The target was a DUF1330 domain-containing protein from Micrococcaceae, possibly a single domain of it: MSAYVVVALEVNEEEQFAEYVEKVADSFGLYSVDVLASSSELEMIEGVAPSERIVILRFESPERARSWYSSPEYQRALPLRHAAADTKFMVTVKGLALA

The starting binder was a 126-residue nanobody: QVQLVESGGGLVQPGGSLRLSCAASGFTDYSYLLYTMGWFRQAPGQGLEAVAAIRASGSVTYYADSVKGRFTISRDNSKNTLYLQMNSLRAEDTAVYYCAAGLGSGFKDRRSPKYWGQGTLVTVSS

Co-folded model of the target and the binder:
């Protein structure tokens, strides 16, 4: 059963956020993270977006997502995100079972 | 629109060196930094071979056994450019070299890279 991590961000420090993206790349390869979306080019259809940027990551399971978040590779990058951006939310969503 | 454009290929004698470049354009919104960049090659009459790959962090994820110690992959993220320094070239290195970009595990056998260049020819011959 796959899992999705959805992050809503307001980026305040562009150069430092780029450094976060560079550093987090190691964790994506090591934990088989699929980056499905990472964009500030949102098209509003209804409602009010929580932030200007949405990131969507896919994992093979909720356990893999937890392992990734807790990993030394990700945790090394995490302070850069916190310093460079206001995180509106970061949640794990269970995927639907495939038939 | 994303484009990858290789340059630096040519004719060189055995034992010589070449440096390939791949200029990336059309990546927006930090997206270039999300891609693993790499080089593939195709010798005449052969299938496509993965040569080397590197993450945005500078971590090299792959070198083919046939090129270890002779080739060095690098990237300059400020210029969205990928490089392959090829030293001690041999006749068997003759191939068209392709720049490629893939997300996550896109350079493993499970998935193909998303973006490809047109290729640059390297000929190693007396």
């Amino acid at each position: 059963m796959s899992a999705y991590v959805v992050v809503a961000l307001e980026v305040n420090e562009e150069e430092q956020f780029a450094e976060y993206v560079e550093k987090v790349a190691d964790s994506f390869g090591l934990y088989s993270v699929d980056v499905l979306a990472s964009s500030s080019e949102l098209e509003m259809i209804e409602g009010v977006a929580p932030s200007e940027r949405i990131v969507i990551l896919r994992f093979e399971s909720p356990e893999r997502a937890r392992s990734w978040y807790s990993s030394p590779e990700y945790q090394r990058a995490l302070p850069l995100r916190h310093a460079a951006a206001d995180t509106k939310f970061m949640v794990t969503v269970k995927g639907l079972a495939l038939a | 629109q994303v484009q990858l454009v290789e340059s630096g290929g040519g004719l060189v004698q055995p034992g010589g060196s070449l440096r390939l470049s791949c200029a990336a354009s059309g990546f927006t919104d930090y997206s270039y930094l999300l891609y693993t960049m790499g080089w593939f090659r195709q010798a005449p009459g052969q299938g496509l071979e993965a040569v080397a790959a590197i993450r945005a962090s500078g971590s090299v994820t792959y070198y083919a056994d046939s090129v270890k110690g002779r080739f060095t992959i690098s990237r300059d993220n400020s210029k969205n450019t990928l490089y392959l320094q090829m030293n001690s070239l041999r006749a068997e290195d003759t191939a068209v070299y392709y720049c490629a970009a893939g997300l996550g595990s896109g350079f493993k056998d499970r998935r193909s890279p998303k973006y490809w260049g047109q290729g640059t020819l390297v000929t190693v011959s007396s």

Nothing was assayed; the structures and all effects on binding were a model's predictions. Numbering runs sequentially along each chain, not by an antibody scheme.

The site combined a helical face of the target with neighbouring strands and a loop. From the binder's CDR1, Y30, L33 and L34 covered a largely nonpolar patch around target F17, A18 and V21, with Y30 also hydrogen-bonding to target E14. Binder D29 reached target S39, S40 and R53. From CDR2, R55, S57 and S59 gathered around target D26, while framework N77 hydrogen-bonded to target E22.

## Mutant 1: T61I, S112D

Neither binder T61, in CDR2, nor S112, in CDR3, had a steady contact with the target. The mutant was superior by the score, and both swaps were carried forward. The new side chains made no lasting contact either, so the interface did not explain the gain.

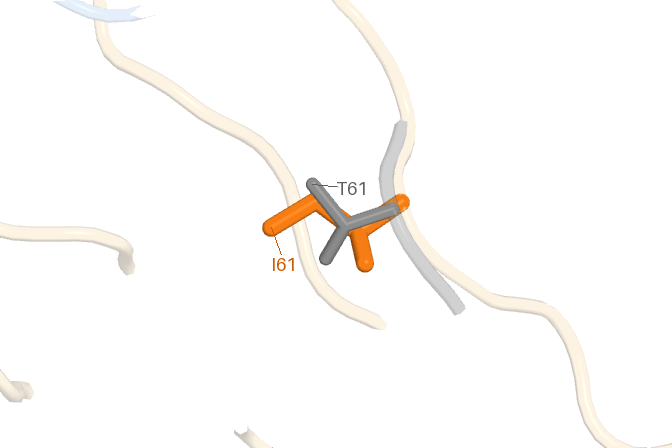
T61I, with the old side chain gray and the new one orange; target residues, blue in these close-ups, are here too distant to draw. Throughout, dashed lines are the polar contacts of just the one model drawn; the text follows the consensus of the predictions, so the two can differ.

## Mutant 2: D29N, Y30W, S59K

Binder D29 had hydrogen-bonded to target S39 and S40 and formed a salt bridge with R53. Y30 had rested against target F17, A18 and R53, and S59 had hydrogen-bonded to target D26. By the score, this mutant was far inferior to the best design so far. It could not be placed reliably on the target. The lost charge, the larger ring or the long lysine could each have been responsible.

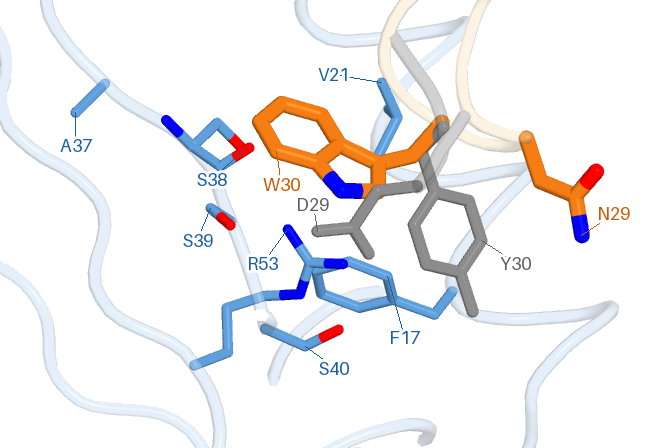
Y30W and D29N laid onto the earlier pose, near target F17, V21, S39, S40 and R53.

## Mutant 3: Y30W, L34D, R55K

Binder Y30 had lain against target F17, A18 and R53, and L34 against V21, while R55 had touched target A25 and paired with D26. The result was far inferior by the score, and its binding geometry was uncertain. A carboxylate beside nonpolar V21 was a plausible cost, though it could not be separated from the other swaps.

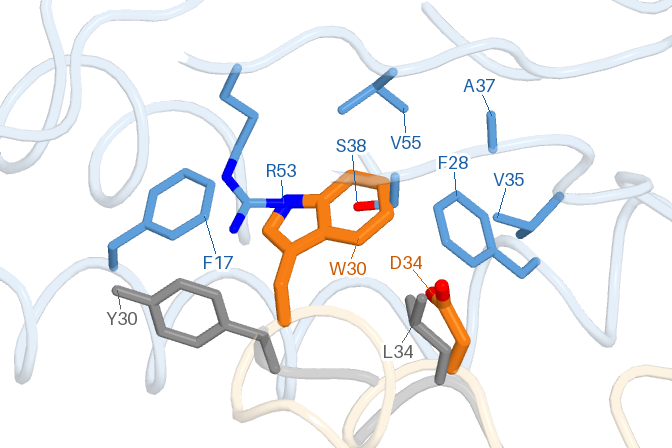
Y30W and L34D superposed on the earlier pose, with target F17, F28, V35, S38 and R53.

## Mutant 4: Y32F, G102P, D112L

None of these binder residues, Y32 in CDR1 or G102 and D112 in CDR3, had consistently touched the target. The score put the mutant far inferior to the best design so far. No dependable complex emerged, and direct contacts offered no explanation. Proline restricts a backbone much more than glycine does, so a distorted CDR3 was one possibility.

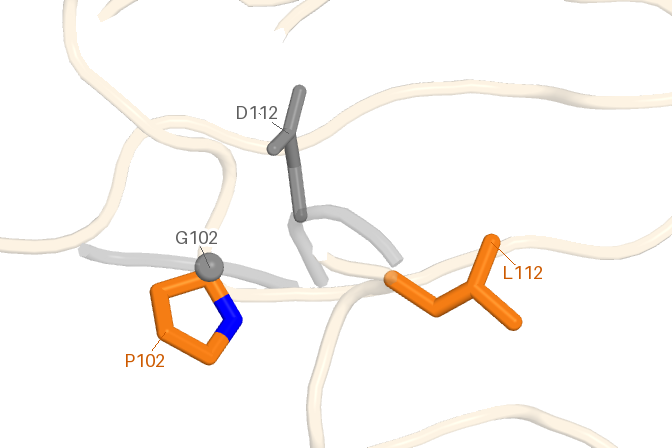
G102P and D112L laid onto the earlier pose, with no target residue near enough to draw.

## Mutant 5: D29S, L33V, A56Y

Binder D29 had engaged target S39, S40 and R53, L33 had covered A18, V21 and E22, and A56 had only grazed E22 and A25. This combination was far inferior by the score and had no trustworthy placement. Shortening residues 29 and 33 may have cost the salt bridge and some packing, while tyrosine at 56 may have crowded the helix.

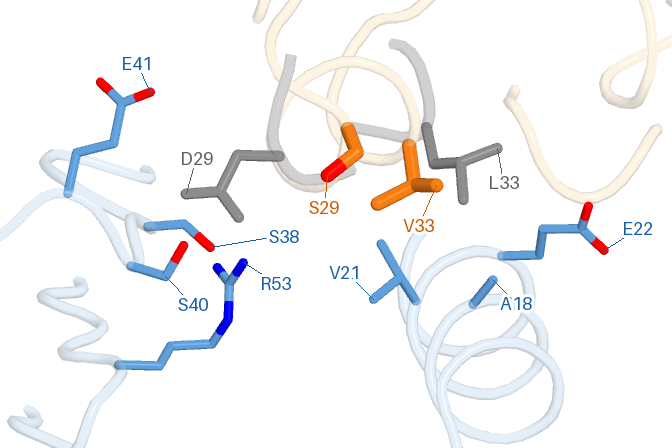
D29S and L33V on the earlier pose, beside target A18, V21, E22, S40 and R53.

## Mutant 6: L34Y

Binder L34 had touched only target V21. The single swap was inferior by the score and was not kept. Yet the tyrosine retained V21, reached target F28, V35 and S38, and hydrogen-bonded to S38. These contacts did not explain the loss; a larger footprint alone was no guarantee of a better design.

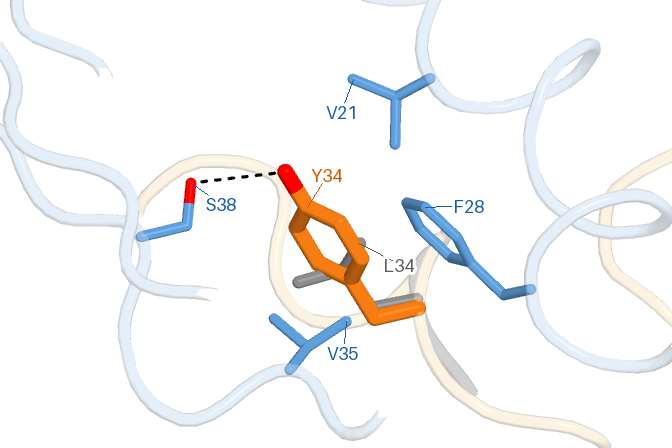
L34Y among target V21, F28, V35 and S38.

## Mutant 7: Y32F, L34Y, R110P

The leucine on target V21 again became tyrosine, now alongside swaps at binder Y32 and R110, which had no steady target contacts. This mutant was superior by the score, and all three swaps entered the best design so far.

Y34 again lay against target V21, F28, V35 and S38 and hydrogen-bonded to S38, while F32 and P110 made no lasting contact. Binder D29 lost its packing against target S40, as did binder S105 against target G29. Since L34Y alone had been inferior, Y32F, R110P or both made the difference, perhaps by shaping the loops to accommodate the tyrosine.

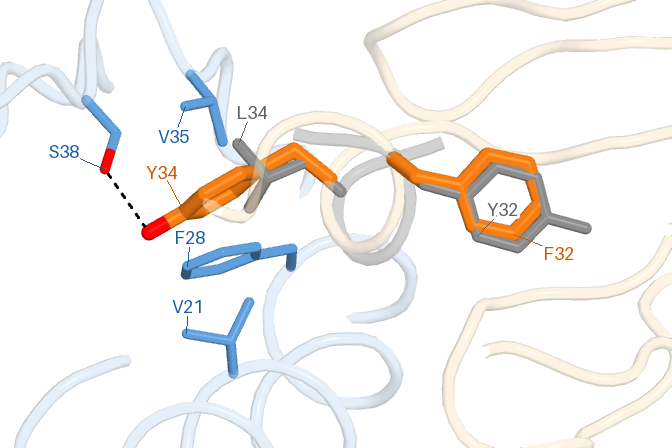
L34Y and Y32F, shown with target V21, F28, V35 and S38.

## Mutant 8: Y34S, A56H

Binder Y34 had spanned target V21, F28, V35 and S38, whereas A56 had merely brushed E22 and A25. By the score the pair was far inferior, and the docking was unresolved. Serine was probably too short to replace the ring, and histidine may have been too bulky so near the helix.

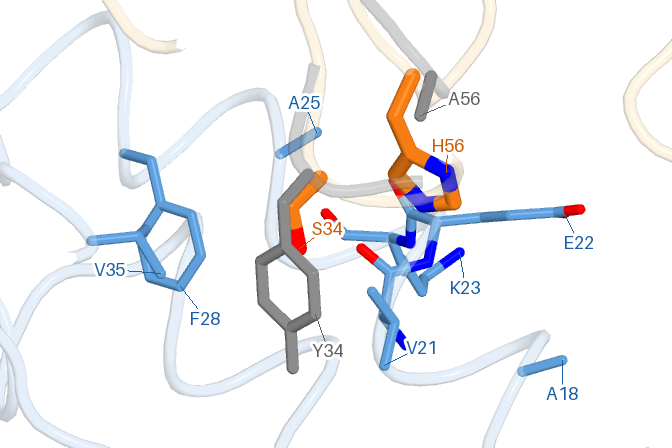
Y34S and A56H overlaid on the earlier pose, with target V21, E22, A25, F28 and V35.

## Mutant 9: Y34K

Lysine replaced the binder tyrosine that had covered target V21, F28 and V35 and hydrogen-bonded to S38. The mutant proved far inferior by the score. No reliable arrangement was found. Lysine had the length, but its charge probably suited this mostly hydrophobic patch poorly.

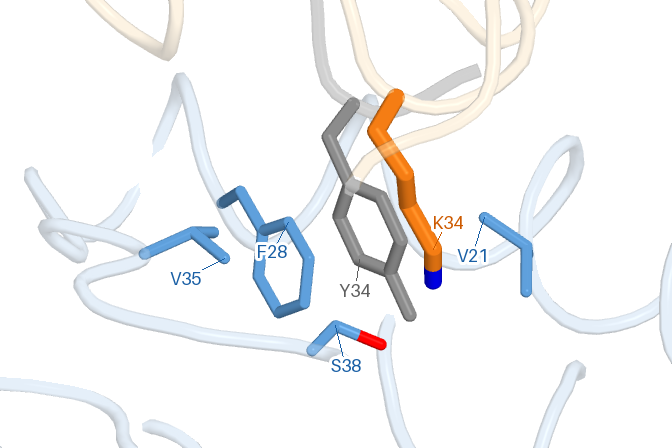
Y34K laid onto the earlier pose, facing target V21, F28, V35 and S38.

## Mutant 10: L33R, Y34I, S59N

Binder L33 had sat on target A18, V21 and E22, Y34 had filled the adjoining patch, and S59 had hydrogen-bonded to target D26. Together the swaps were far inferior by the score, leaving the binder's position in doubt. Arginine brought charge to a packing position, isoleucine lacked tyrosine's reach and hydroxyl, and asparagine changed the donor geometry; any of these might have contributed.

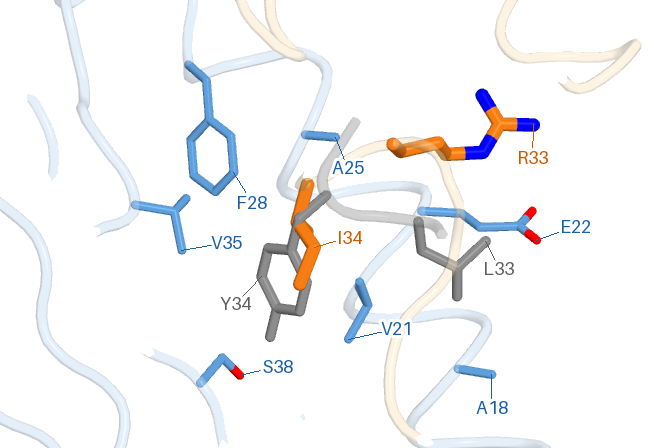
Y34I and L33R with target A18, V21, E22, F28, V35 and S38.

## Mutant 11: K114N

Binder K114, in CDR3, had made no persistent contact with the target. The swap was superior by the score and joined the best design so far. N114 had no steady contact either, although binder R55 now packed against target D26 as well as pairing with its charge. The benefit was presumably indirect, through loop conformation or the removal of a positive charge.

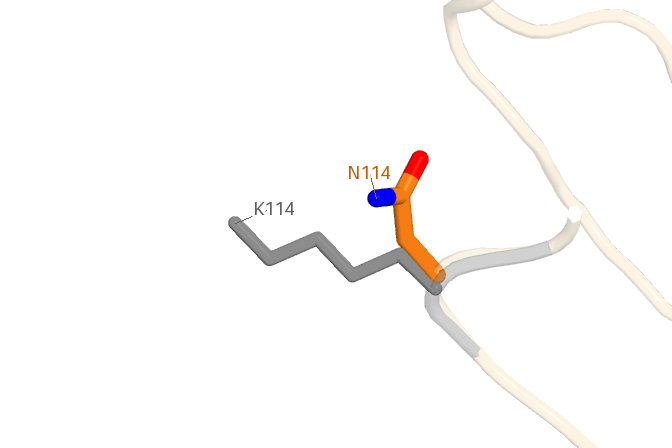
K114N, with no target residue close enough to be drawn.

## Mutant 12: Y34L, S105G

Binder Y34 had contacted target V21, F28, V35 and S38, and S105 in CDR3 had leaned on target S32. The mutant came out far inferior by the score. L34 reached only V21, and G105 just skimmed target G29. Binder A56 gained packing against target E22, but R55 lost its salt bridge to D26, suggesting that the smaller side chains had let the wider interface shift.

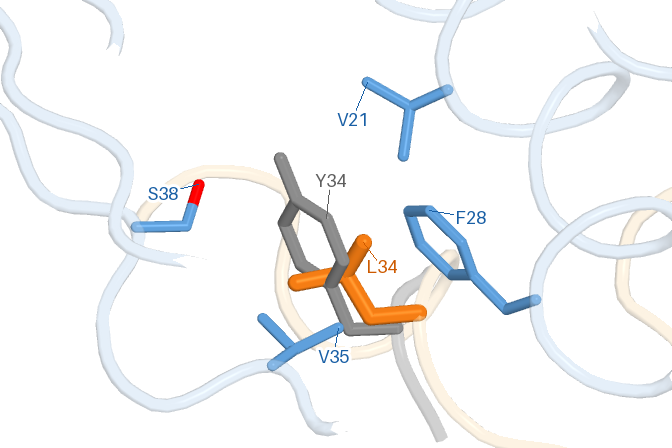
Y34L beside target V21, F28, V35 and S38.

## Mutant 13: Y30F, R55K

Binder Y30 had rested on target F17, A18 and R53, while R55 had lain against A25 and D26 and formed the salt bridge. Although chemically conservative, the swaps were far inferior by the score. F30 kept the ring's contacts and added target E14, and binder D29 regained a hydrogen bond to target S39, but K55 scarcely reached D26. That pointed to the loss of arginine's longer, flat-ended side chain as the likelier cause, though neither swap was tested alone.

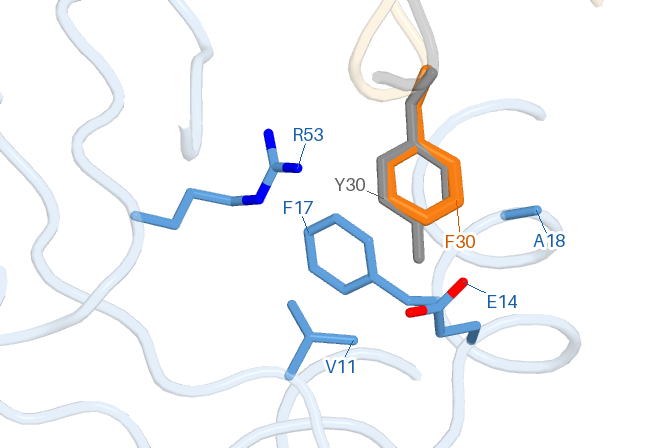
Y30F with target V11, E14, F17, A18 and R53.

## Mutant 14: Y30F, Y34R, R55Y

These swaps altered the binder's ring on target F17, its ring on V21, F28 and V35, and its charged partner for D26. The score rated the mutant far inferior, and no convincing complex was predicted. Tyrosine at 55 could not form a salt bridge, and arginine at 34 probably brought charge against nonpolar surface.

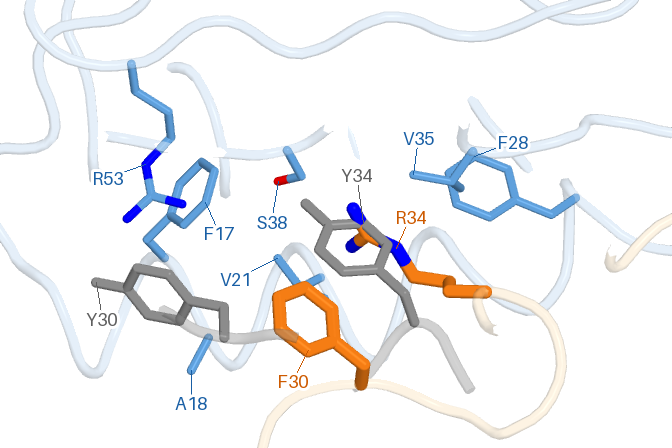
Y34R and Y30F near target F17, A18, V21, F28, V35, S38 and R53.

## Mutant 15: Y34N

Binder Y34 had combined a hydrogen bond to target S38 with packing against V21, F28 and V35. Asparagine was far inferior by the score and gave no well-defined pose. It could form hydrogen bonds in principle, but probably lacked the necessary reach and hydrophobic surface.

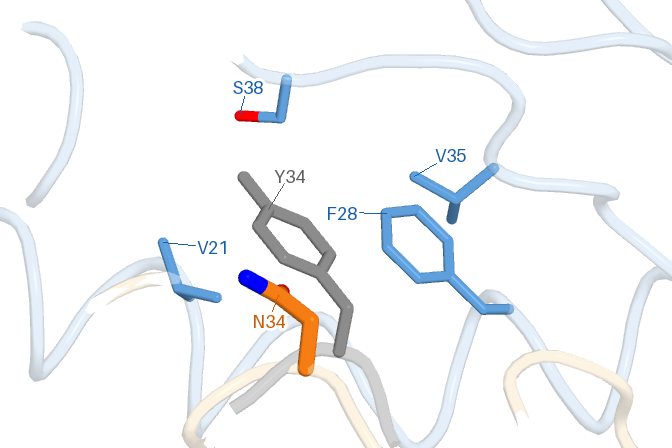
Y34N superposed on the earlier pose, with target V21, F28, V35 and S38.

## Mutant 16: Y34L

This swap alone restored the binder's original leucine, removing the ring that had extended from target V21 to F28, V35 and S38. It was inferior by the score to the best design so far. Leucine touched only V21, so tyrosine's broader contact apparently paid off in this background, unlike in mutant 6. The loss was smaller than in mutant 12, implying that S105G had added to the damage there.

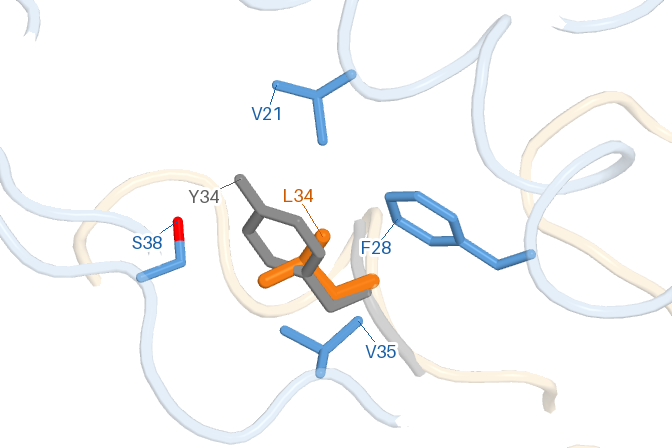
Y34L shown against target V21, F28, V35 and S38.

## Mutant 17: R55K, S105D

Binder R55 had touched target A25 and paired with D26, and S105 had rested against target S32. By the score, the mutant was far inferior. Its placement was too uncertain to read contacts from. Lysine may again have engaged D26 poorly, and aspartate may have been costly to bury against S32.

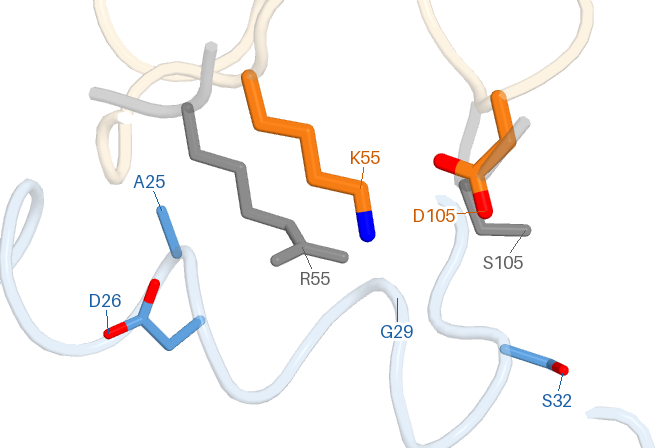
R55K and S105D with target A25, D26, G29 and S32.

## The final design

The best design overall was mutant 11: QVQLVESGGGLVQPGGSLRLSCAASGFTDYSFLYYTMGWFRQAPGQGLEAVAAIRASGSVIYYADSVKGRFTISRDNSKNTLYLQMNSLRAEDTAVYYCAAGLGSGFKDPRDPNYWGQGTLVTVSS

It carried Y32F, L34Y, T61I, R110P, S112D and K114N and was far superior to the start by the score, with a moderately confident predicted interface. Of the changed residues, only Y34 steadily touched the target.

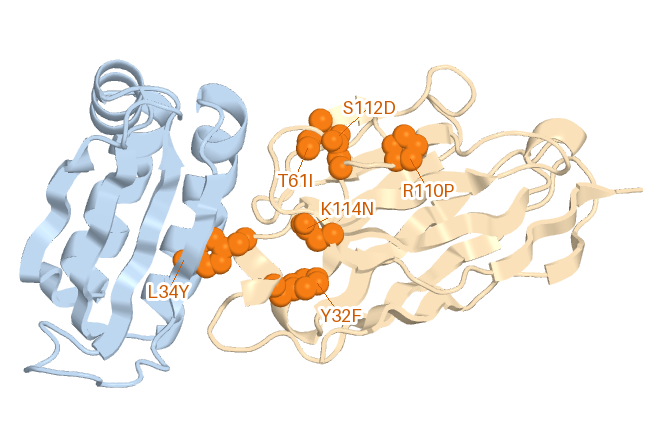
The final complex, with the target pale blue, the binder pale orange and the side chains that differ from the start as orange spheres.

## What the target wanted

The predictions favored hydrophobic packing from CDR1, flanked by polar anchors: an aromatic ring at binder position 30 against target F17, A18 and R53, and leucine at 33 over A18, V21 and E22. At 34 they favored tyrosine, covering target V21, F28 and V35 and hydrogen-bonding to S38, but it surpassed leucine only in designs that also carried F32 and P110.

The favored anchors were binder D29 against target S40 and R53, binder R55, S57 and S59 around target D26, and binder N77 at target E22, with S105 resting on target S32. Support for these, and for positions 30 and 33, was less direct, since they were changed only in combination or not at all.

The predictions disfavored charged or small polar residues at 34, and every mutant that replaced D29 or R55, even with asparagine or lysine, or that enlarged A56. They favored keeping those residues intact while varying positions without steady target contacts, though such changes were not always harmless.